# Changes to a minibinder against an ADF-H domain protein

The target was an ADF-H domain-containing protein from Saccharomycetales, and the sequence used may cover just one domain of it.

Target sequence: MSTGLYTFSNDTLQRLRKFRFSSGKGDSMEALVCSINKDTYEIVPEDDEVTSMEELVDELPDNSPRFVVLSYPIKLSDGRLKVPLVLVYWIPPTCGQEQRMLYAGAVELVREKTGVAKVIKIDDEDDFEDIESQLL

Starting design, a 76-residue minibinder: VVDELMKKYKELKEYLEILRKIEGDDEEIINAINVADYWLYYIKYVDDDDEEAIKFLKKQLDRMNKIVEKYLRRNQ

In silico complex, binder last:
Amino acid sequence: MSTGLYTFSNDTLQRLRKFRFSSGKGDSMEALVCSINKDTYEIVPEDDEVTSMEELVDELPDNSPRFVVLSYPIKLSDGRLKVPLVLVYWIPPTCGQEQRMLYAGAVELVREKTGVAKVIKIDDEDDFEDIESQLL
Amino acid sequence: VVDELMKKYKELKEYLEILRKIEGDDEEIINAINVADYWLYYIKYVDDDDEEAIKFLKKQLDRMNKIVEKYLRRNQ
């Protein structure tokens, strides 16, 4: 069956659904990193969910894009807890044009399948340290 | 050659918009329109001597044309 230009396995869709529902209840960050197979166009999780920004940055390659589904709890100045769920589009400057186009074509589909409203583009690992400002 | 690809992607998008009117809010068709819009943007920055980028774009155009052909057959 043709599923269009990119595909997700049922297992991947279940992992995304589970991530979305479970991460919205926590008070610590969680992230799920996904990549695209350039030969099959399948979008797949790379590893298990990560639970710290340090683990996340360590998982990201310095020459290839990734999608990161990120749940990031923020304590507001008035004491309320905000838990945004966003899609981070990791696209480092050293990746090639083919990879840029491959991932660019998938951004909207991944946003839709993960159920998030906001996409944040990040091209420098240091920008993860200040990601809270982009979530508010 | 890049200008020719851009024209072909624009024509493809026109076919997809027509199919969207016939098929309604079909997820595959809507996704293909969004993808064509993204690649139309990037084509502007592809050099004519970038053989790998051109090869990628030609391959994707082929894949998108197969989507159009599939829906055209379903509507006969």

The site centred on the target's helical stretch from Q97 to K113, where nonpolar M101 and L102 and small A104 and G105 lay among charged residues. Target L5, in a loop, and Y41, in a strand, extended this surface. The binder faced it with helices 2 and 3.

All structures were computed rather than measured, as was each verdict on whether binding rose, fell or held. Each design was made from the best one so far, called the working design.

## 1. N34->H, D50->Y

Binder N34, in helix 2, had no consistent target contact, and loop residue D50 only grazed target Q97. The design was predicted to bind far worse than the start. It could not be placed reliably on the target, and the sparse original contacts did not explain the loss.

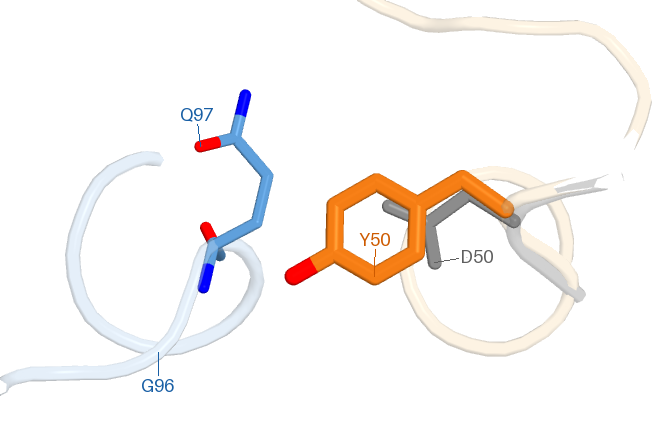
D50->Y overlaid on the earlier pose near target G96 and Q97, with the old side chain gray, the new one orange and target residues blue. Each close-up shows one of several predicted models, with close polar atoms joined by dashes; a bond that most other predictions lack is treated as absent in the text.

## 2. V35->A, W39->F, Y42->L, R63->K

In helix 2, V35 lay against target L5 and G105, W39 against M101, and Y42 against M101 and A104. W39 also hydrogen-bonded to the target's M101 backbone, as R63 in helix 3 did to its L5 backbone. Computed binding went down sharply, leaving no trustworthy complex. Shrinking several interface side chains together may have removed too much packing and hydrogen bonding.

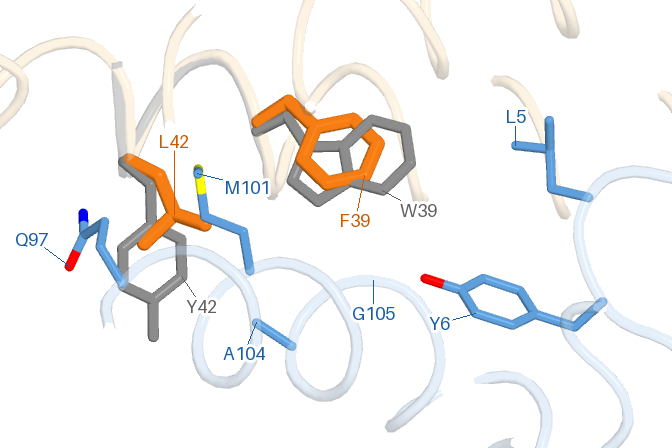
Y42->L and W39->F overlaid on the earlier pose, with target L5, M101, A104 and G105.

## 3. R63->L, K70->L

Besides its hydrogen bond, binder R63 packed against target L5 and Y41, while K70, further along helix 3, had no regular partner. This design scored far below the start, and its placement was uncertain. Leucine's side chain cannot donate a hydrogen bond, which made position 63 the likelier cause.

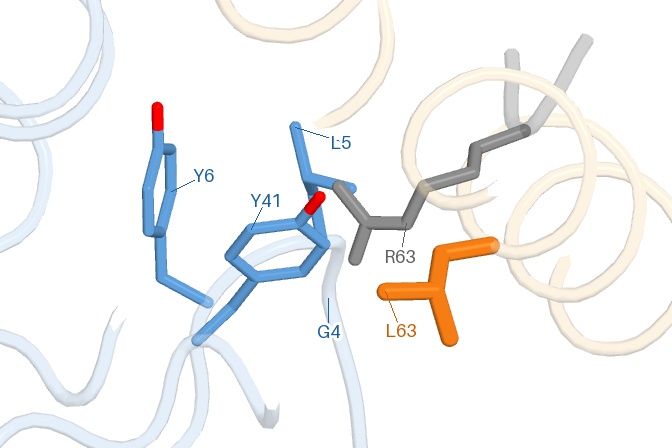
R63->L beside target G4, L5, Y6 and Y41.

## 4. R63->L, M64->N

Both of these helix 3 neighbours originally rested on target L5. Computed binding again fell steeply, with no dependable pose. Losing the arginine's hydrogen bond while putting a polar amide beside the target's leucine probably weakened this patch.

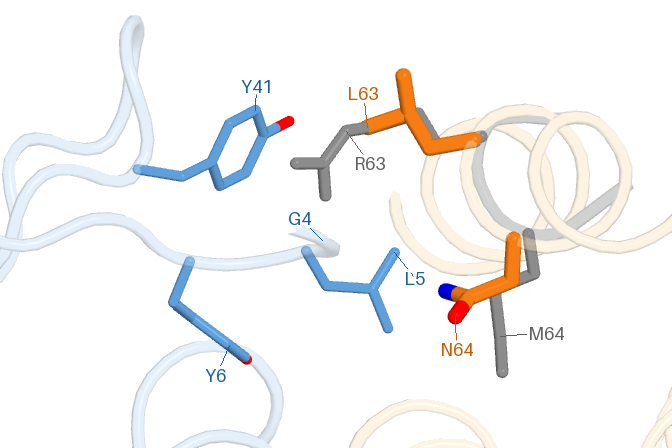
R63->L and M64->N overlaid on the earlier pose, with target G4, L5, Y6 and Y41.

## 5. N34->Q, V35->Q

Binder N34 made no lasting contact, whereas V35 touched target L5 and G105. The pair was predicted to bind much worse, and no clear binding mode emerged. Glutamine may have been too long and polar for the valine's nonpolar surroundings.

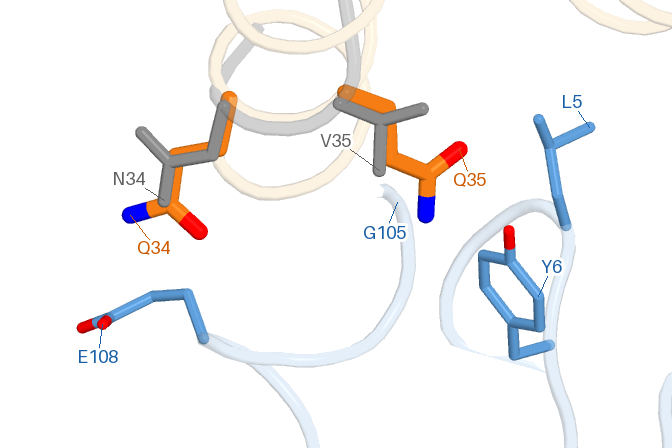
V35->Q and N34->Q with target L5, Y6, G105 and E108.

## 6. E28->W, Y42->M

In helix 2, E28 brushed target T3 and G4, and Y42 covered target M101 and A104. The result scored far below the start, which remained the working design. Without a reliable complex, possible crowding by tryptophan could not be separated from altered packing at position 42.

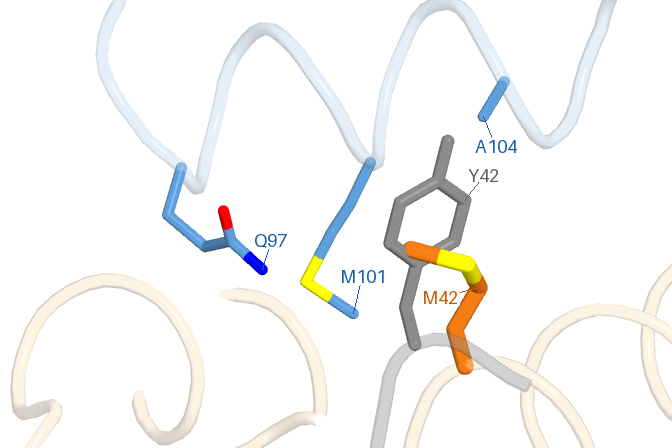
Y42->M with target Q97, M101 and A104.

## 7. E52->K, Q60->N

In helix 3, E52 sat near the like charge of target E98, and Q60 packed against and hydrogen-bonded to target Y41. Computed binding went up greatly, and both changes entered the working design.

Binder K52 now lay against target E98, and the shorter N60 kept both interactions with target Y41, although binder I67 lost its packing on target L5. Relief of charge repulsion was the likeliest explanation, but neither change was tested alone.

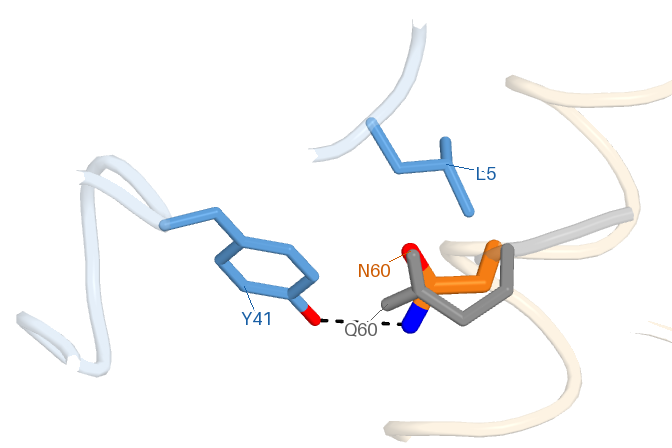
Q60->N with target L5 and Y41.

## 8. E27->W, Y38->L, A53->R, F56->Y

In helix 2, E27 touched target T3 and formed a salt bridge with K113 near the like-charged E112, while Y38 met target A104. In helix 3, A53 skimmed target Q97, E98 and M101, and F56 nestled among target Y41, E98, M101 and L102.

The design was predicted to bind far worse than design 7 and gave no credible pose. The removed salt bridge, a bulky arginine or a hydroxyl in the phenylalanine's niche could each have contributed.

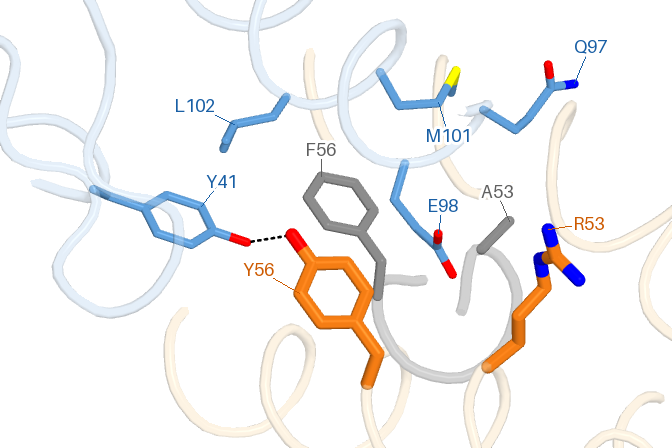
F56->Y and A53->R with target Y41, Q97, E98, M101 and L102.

## 9. N34->R, D50->S, K59->R, M64->S

Binder M64 packed against target L5. The others made only glancing contacts: N34 with target E108, D50 with target Q97, and K59 with target D39 and Y41. The combination scored far below the working design.

Binder R34 gained packing on target E108 and a salt bridge to E112, and binder Y42 gained a hydrogen bond to target Q97. However, S50 had no stable contact, R59 only grazed target E98, and S64 hardly reached target L5. Binder V35 also shifted from target G105 to Y6. Lost nonpolar packing may have outweighed the new polar contacts.

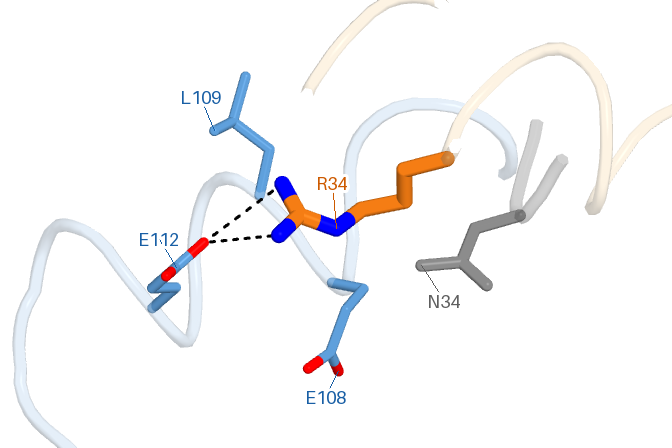
N34->R with target E108, L109 and E112.

## 10. F56->R, N60->M

Binder F56 occupied the niche bounded by target Y41, E98, M101 and L102, and N60 hydrogen-bonded to target Y41. Computed binding dropped heavily, and the binder's position was unresolved. A charge in that largely nonpolar niche was probably costly, and methionine could not replace the amide's hydrogen bond.

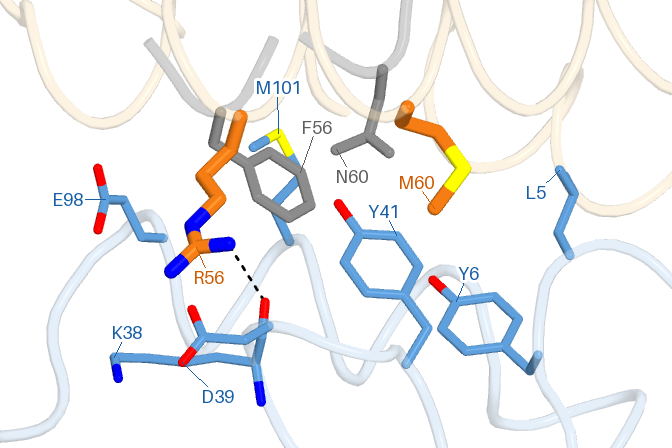
F56->R and N60->M with target residues including L5, Y41, E98 and M101.

## 11. Y38->A, Y45->D

Both tyrosines were in helix 2, Y38 against target A104 and Y45 just reaching target Q97. The design was predicted to bind better than design 7 and became the working design.

A38 and D45 kept those respective contacts, and binder W39 gained packing on target G105. A small residue at position 38 may have let the helices approach more closely, though the aspartate could also have contributed.

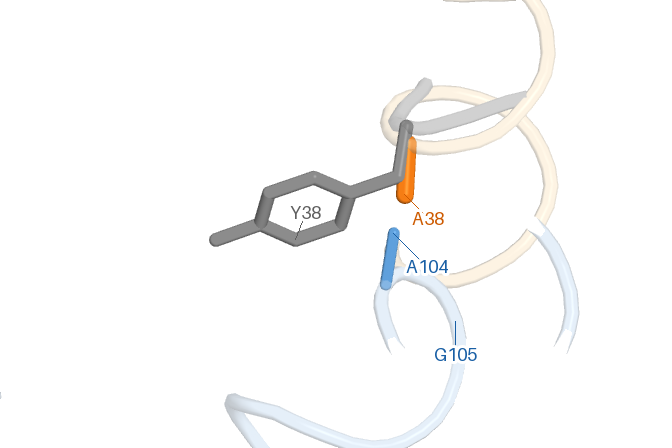
Y38->A with target A104 and G105.

## 12. K13->L, W39->F

K13, in helix 1, lay outside the interface. Binder W39 spanned target L5, M101 and G105 and hydrogen-bonded to the M101 backbone. Computed binding was essentially unchanged, and design 11 was retained.

F39 kept only the packing on target M101, and binder K52 no longer packed against target E98. The contacts did not explain why these losses were tolerated.

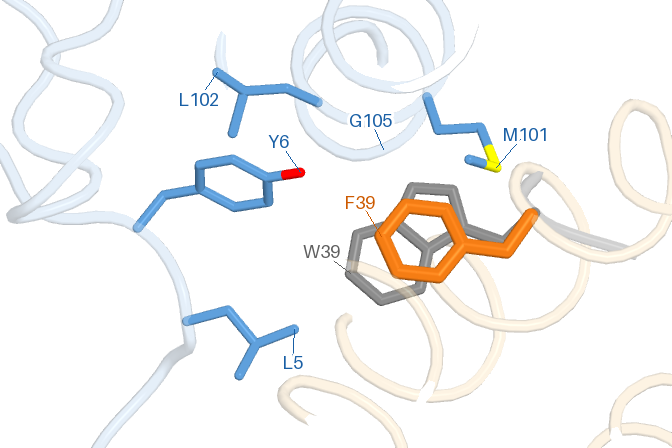
W39->F with target L5, Y6, M101, L102 and G105.

## 13. V1->M, D25->E

Neither of these binder loop residues engaged the target. The design scored about level with the working design and was not adopted. The replacements also stayed off the target, consistent with the lack of effect.

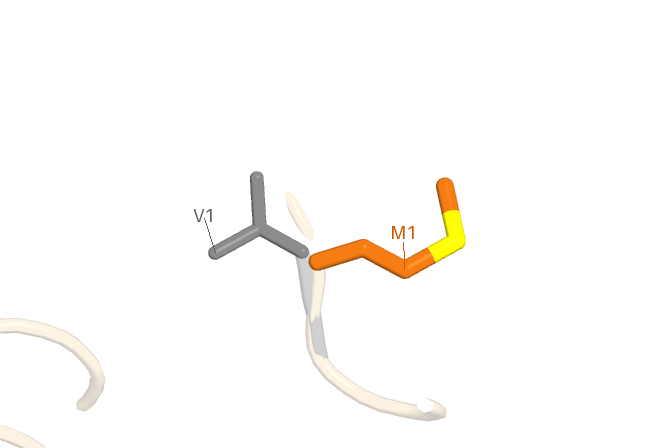
V1->M, with no target residue near enough to draw.

## 14. V35->A, Y42->I, M64->L, K70->E

In helix 2, V35 touched target G105, and Y42 lay across target R100, M101 and A104. In helix 3, M64 met target L5, and K70 had no partner. Computed binding went up, and all four changes were carried forward.

A35 still met target G105, I42 kept target R100 and M101, L64 kept target L5, and E70 stayed free. The backbone of binder D45 gained a hydrogen bond to target Q97, and binder I67 returned to target L5. Compact nonpolar side chains may have seated the helices more snugly. V35->A had also appeared in design 2, so its company evidently mattered.

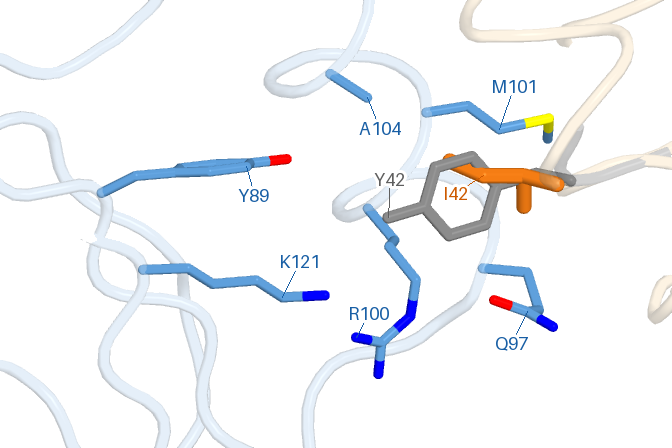
Y42->I with target Y89, Q97, R100, M101, A104 and K121.

## 15. A38->V, W39->F, I42->F, K52->E

Binder A38 touched target A104, W39 spanned target L5, M101 and G105, I42 met target R100 and M101, and K52 lay against target E98. The design scored far below design 14.

V38 and F42 touched more of the target helix, but F39 lacked the hydrogen bond to target M101, and E52 restored the like-charge pairing with target E98. Binder A35 left target G105, and D45 lost its bond to target Q97. Repulsion, added bulk and the missing indole were all plausible causes.

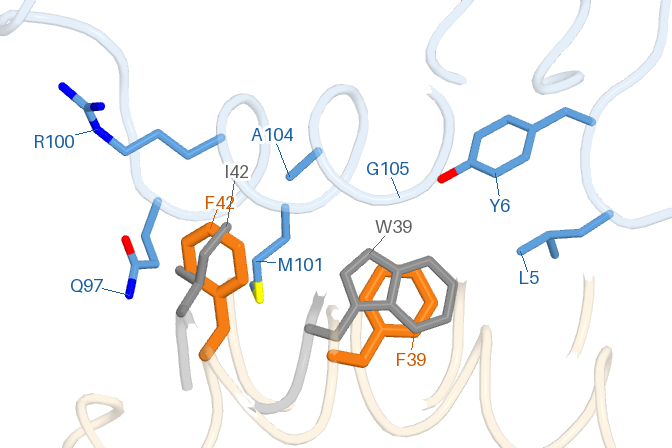
W39->F and I42->F with target L5, Q97, R100, M101, A104 and G105.

## 16. W39->F, K66->A

Binder W39 donated its hydrogen bond to the target's M101 backbone, while K66, in helix 3, made no persistent contact. The pair was predicted to bind far worse than the working design.

F39 touched target L5 and G105 but no longer M101. Binder A35, I42 and D45 lost their respective interactions with target G105, R100 and Q97, although N60 gained target L5. The pattern suggested that tryptophan had been holding helix 2 in position.

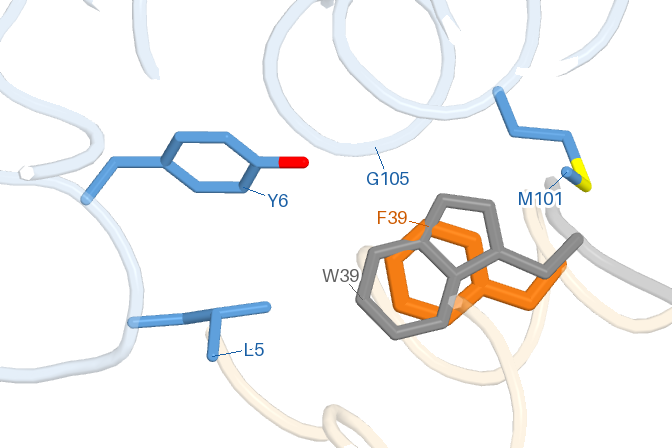
W39->F with target L5, Y6, M101 and G105.

## 17. W39->F, A53->G

Binder W39 sat on target L5, M101 and G105, and A53 lightly touched target Q97, E98 and M101. Computed binding went down by a wide margin.

F39 again lost target M101, which G53 scarcely reached. Binder E28, A35 and A38 came off target G4, G105 and A104, respectively, despite new packing by binder I42 and I67. Helix 2 had probably shifted, and flexible glycine may also have destabilized helix 3.

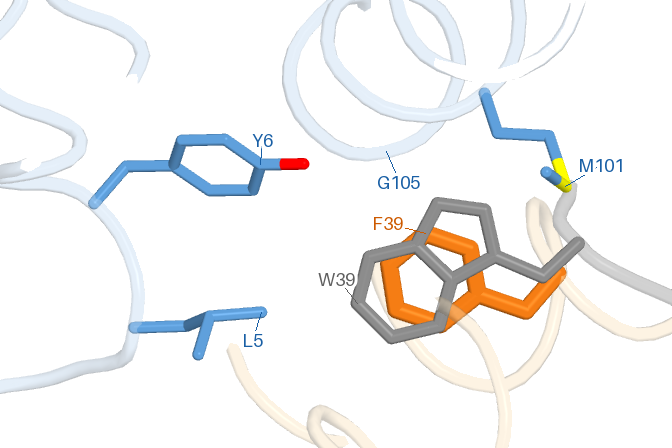
W39->F beside target L5, Y6, M101 and G105.

## 18. W39->F, R63->K

Binder W39 and R63 each hydrogen-bonded to the target backbone, at M101 and L5 respectively. The design scored far below the working design and was set aside.

Both bonds disappeared. F39 touched target L5 and G105, K63 kept target L5 but lost Y41, and binder A35 and V46 left target G105 and M101. Since design 12 had tolerated F39, the tryptophan may have mattered more once binder positions 35 and 42 were smaller, although W39->F was never tested alone.

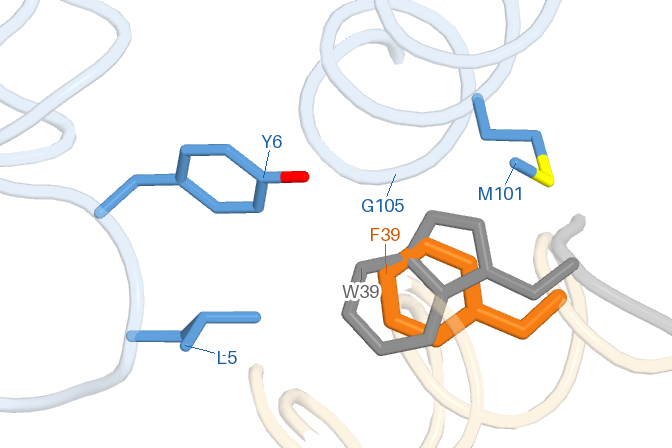
W39->F near target L5, Y6, M101 and G105.

## What the predictions favor

Design 14 was the best overall and was predicted to bind far better than the start. It carried V35->A, Y38->A, Y42->I, Y45->D, E52->K, Q60->N, M64->L and K70->E.

Final sequence: VVDELMKKYKELKEYLEILRKIEGDDEEIINAINAADAWLYIIKDVDDDDEKAIKFLKKNLDRLNKIVEEYLRRNQ

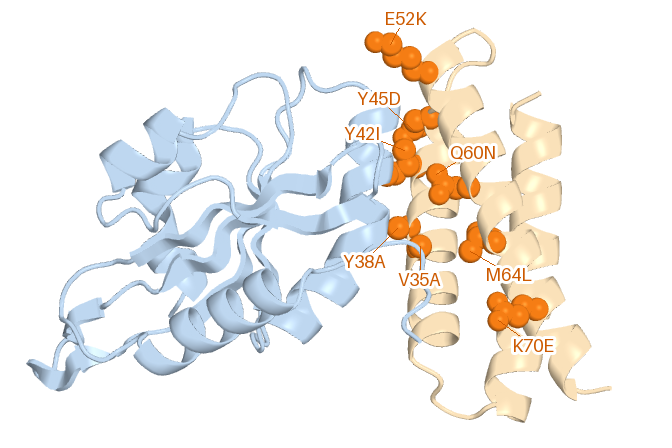
The final complex, with the target pale blue, the binder pale orange and side chains that differ from the start as orange spheres.

Because changes always came in groups, preferences at single positions are inferences. On binder helix 2, the predictions favor tryptophan at 39, covering target L5, M101 and G105 and bonding to the M101 backbone. Around it they favor compact nonpolar residues: alanines at 35 and 38 opposite target G105 and A104, and isoleucine at 42.

On helix 3, they favor F56 and L57 over target M101, and L64 and I67 over target L5. The preferred polar partners are lysine at 52 beside target E98, an amide at 60 for target Y41, and arginine at 63 for the target's L5 backbone.

The predictions argue against an acidic residue at binder position 52, polar replacements at 35, 56 or 64, and giving up the hydrogen-bond donor at 63. The same applies to the tryptophan at 39, particularly when its neighbours are small.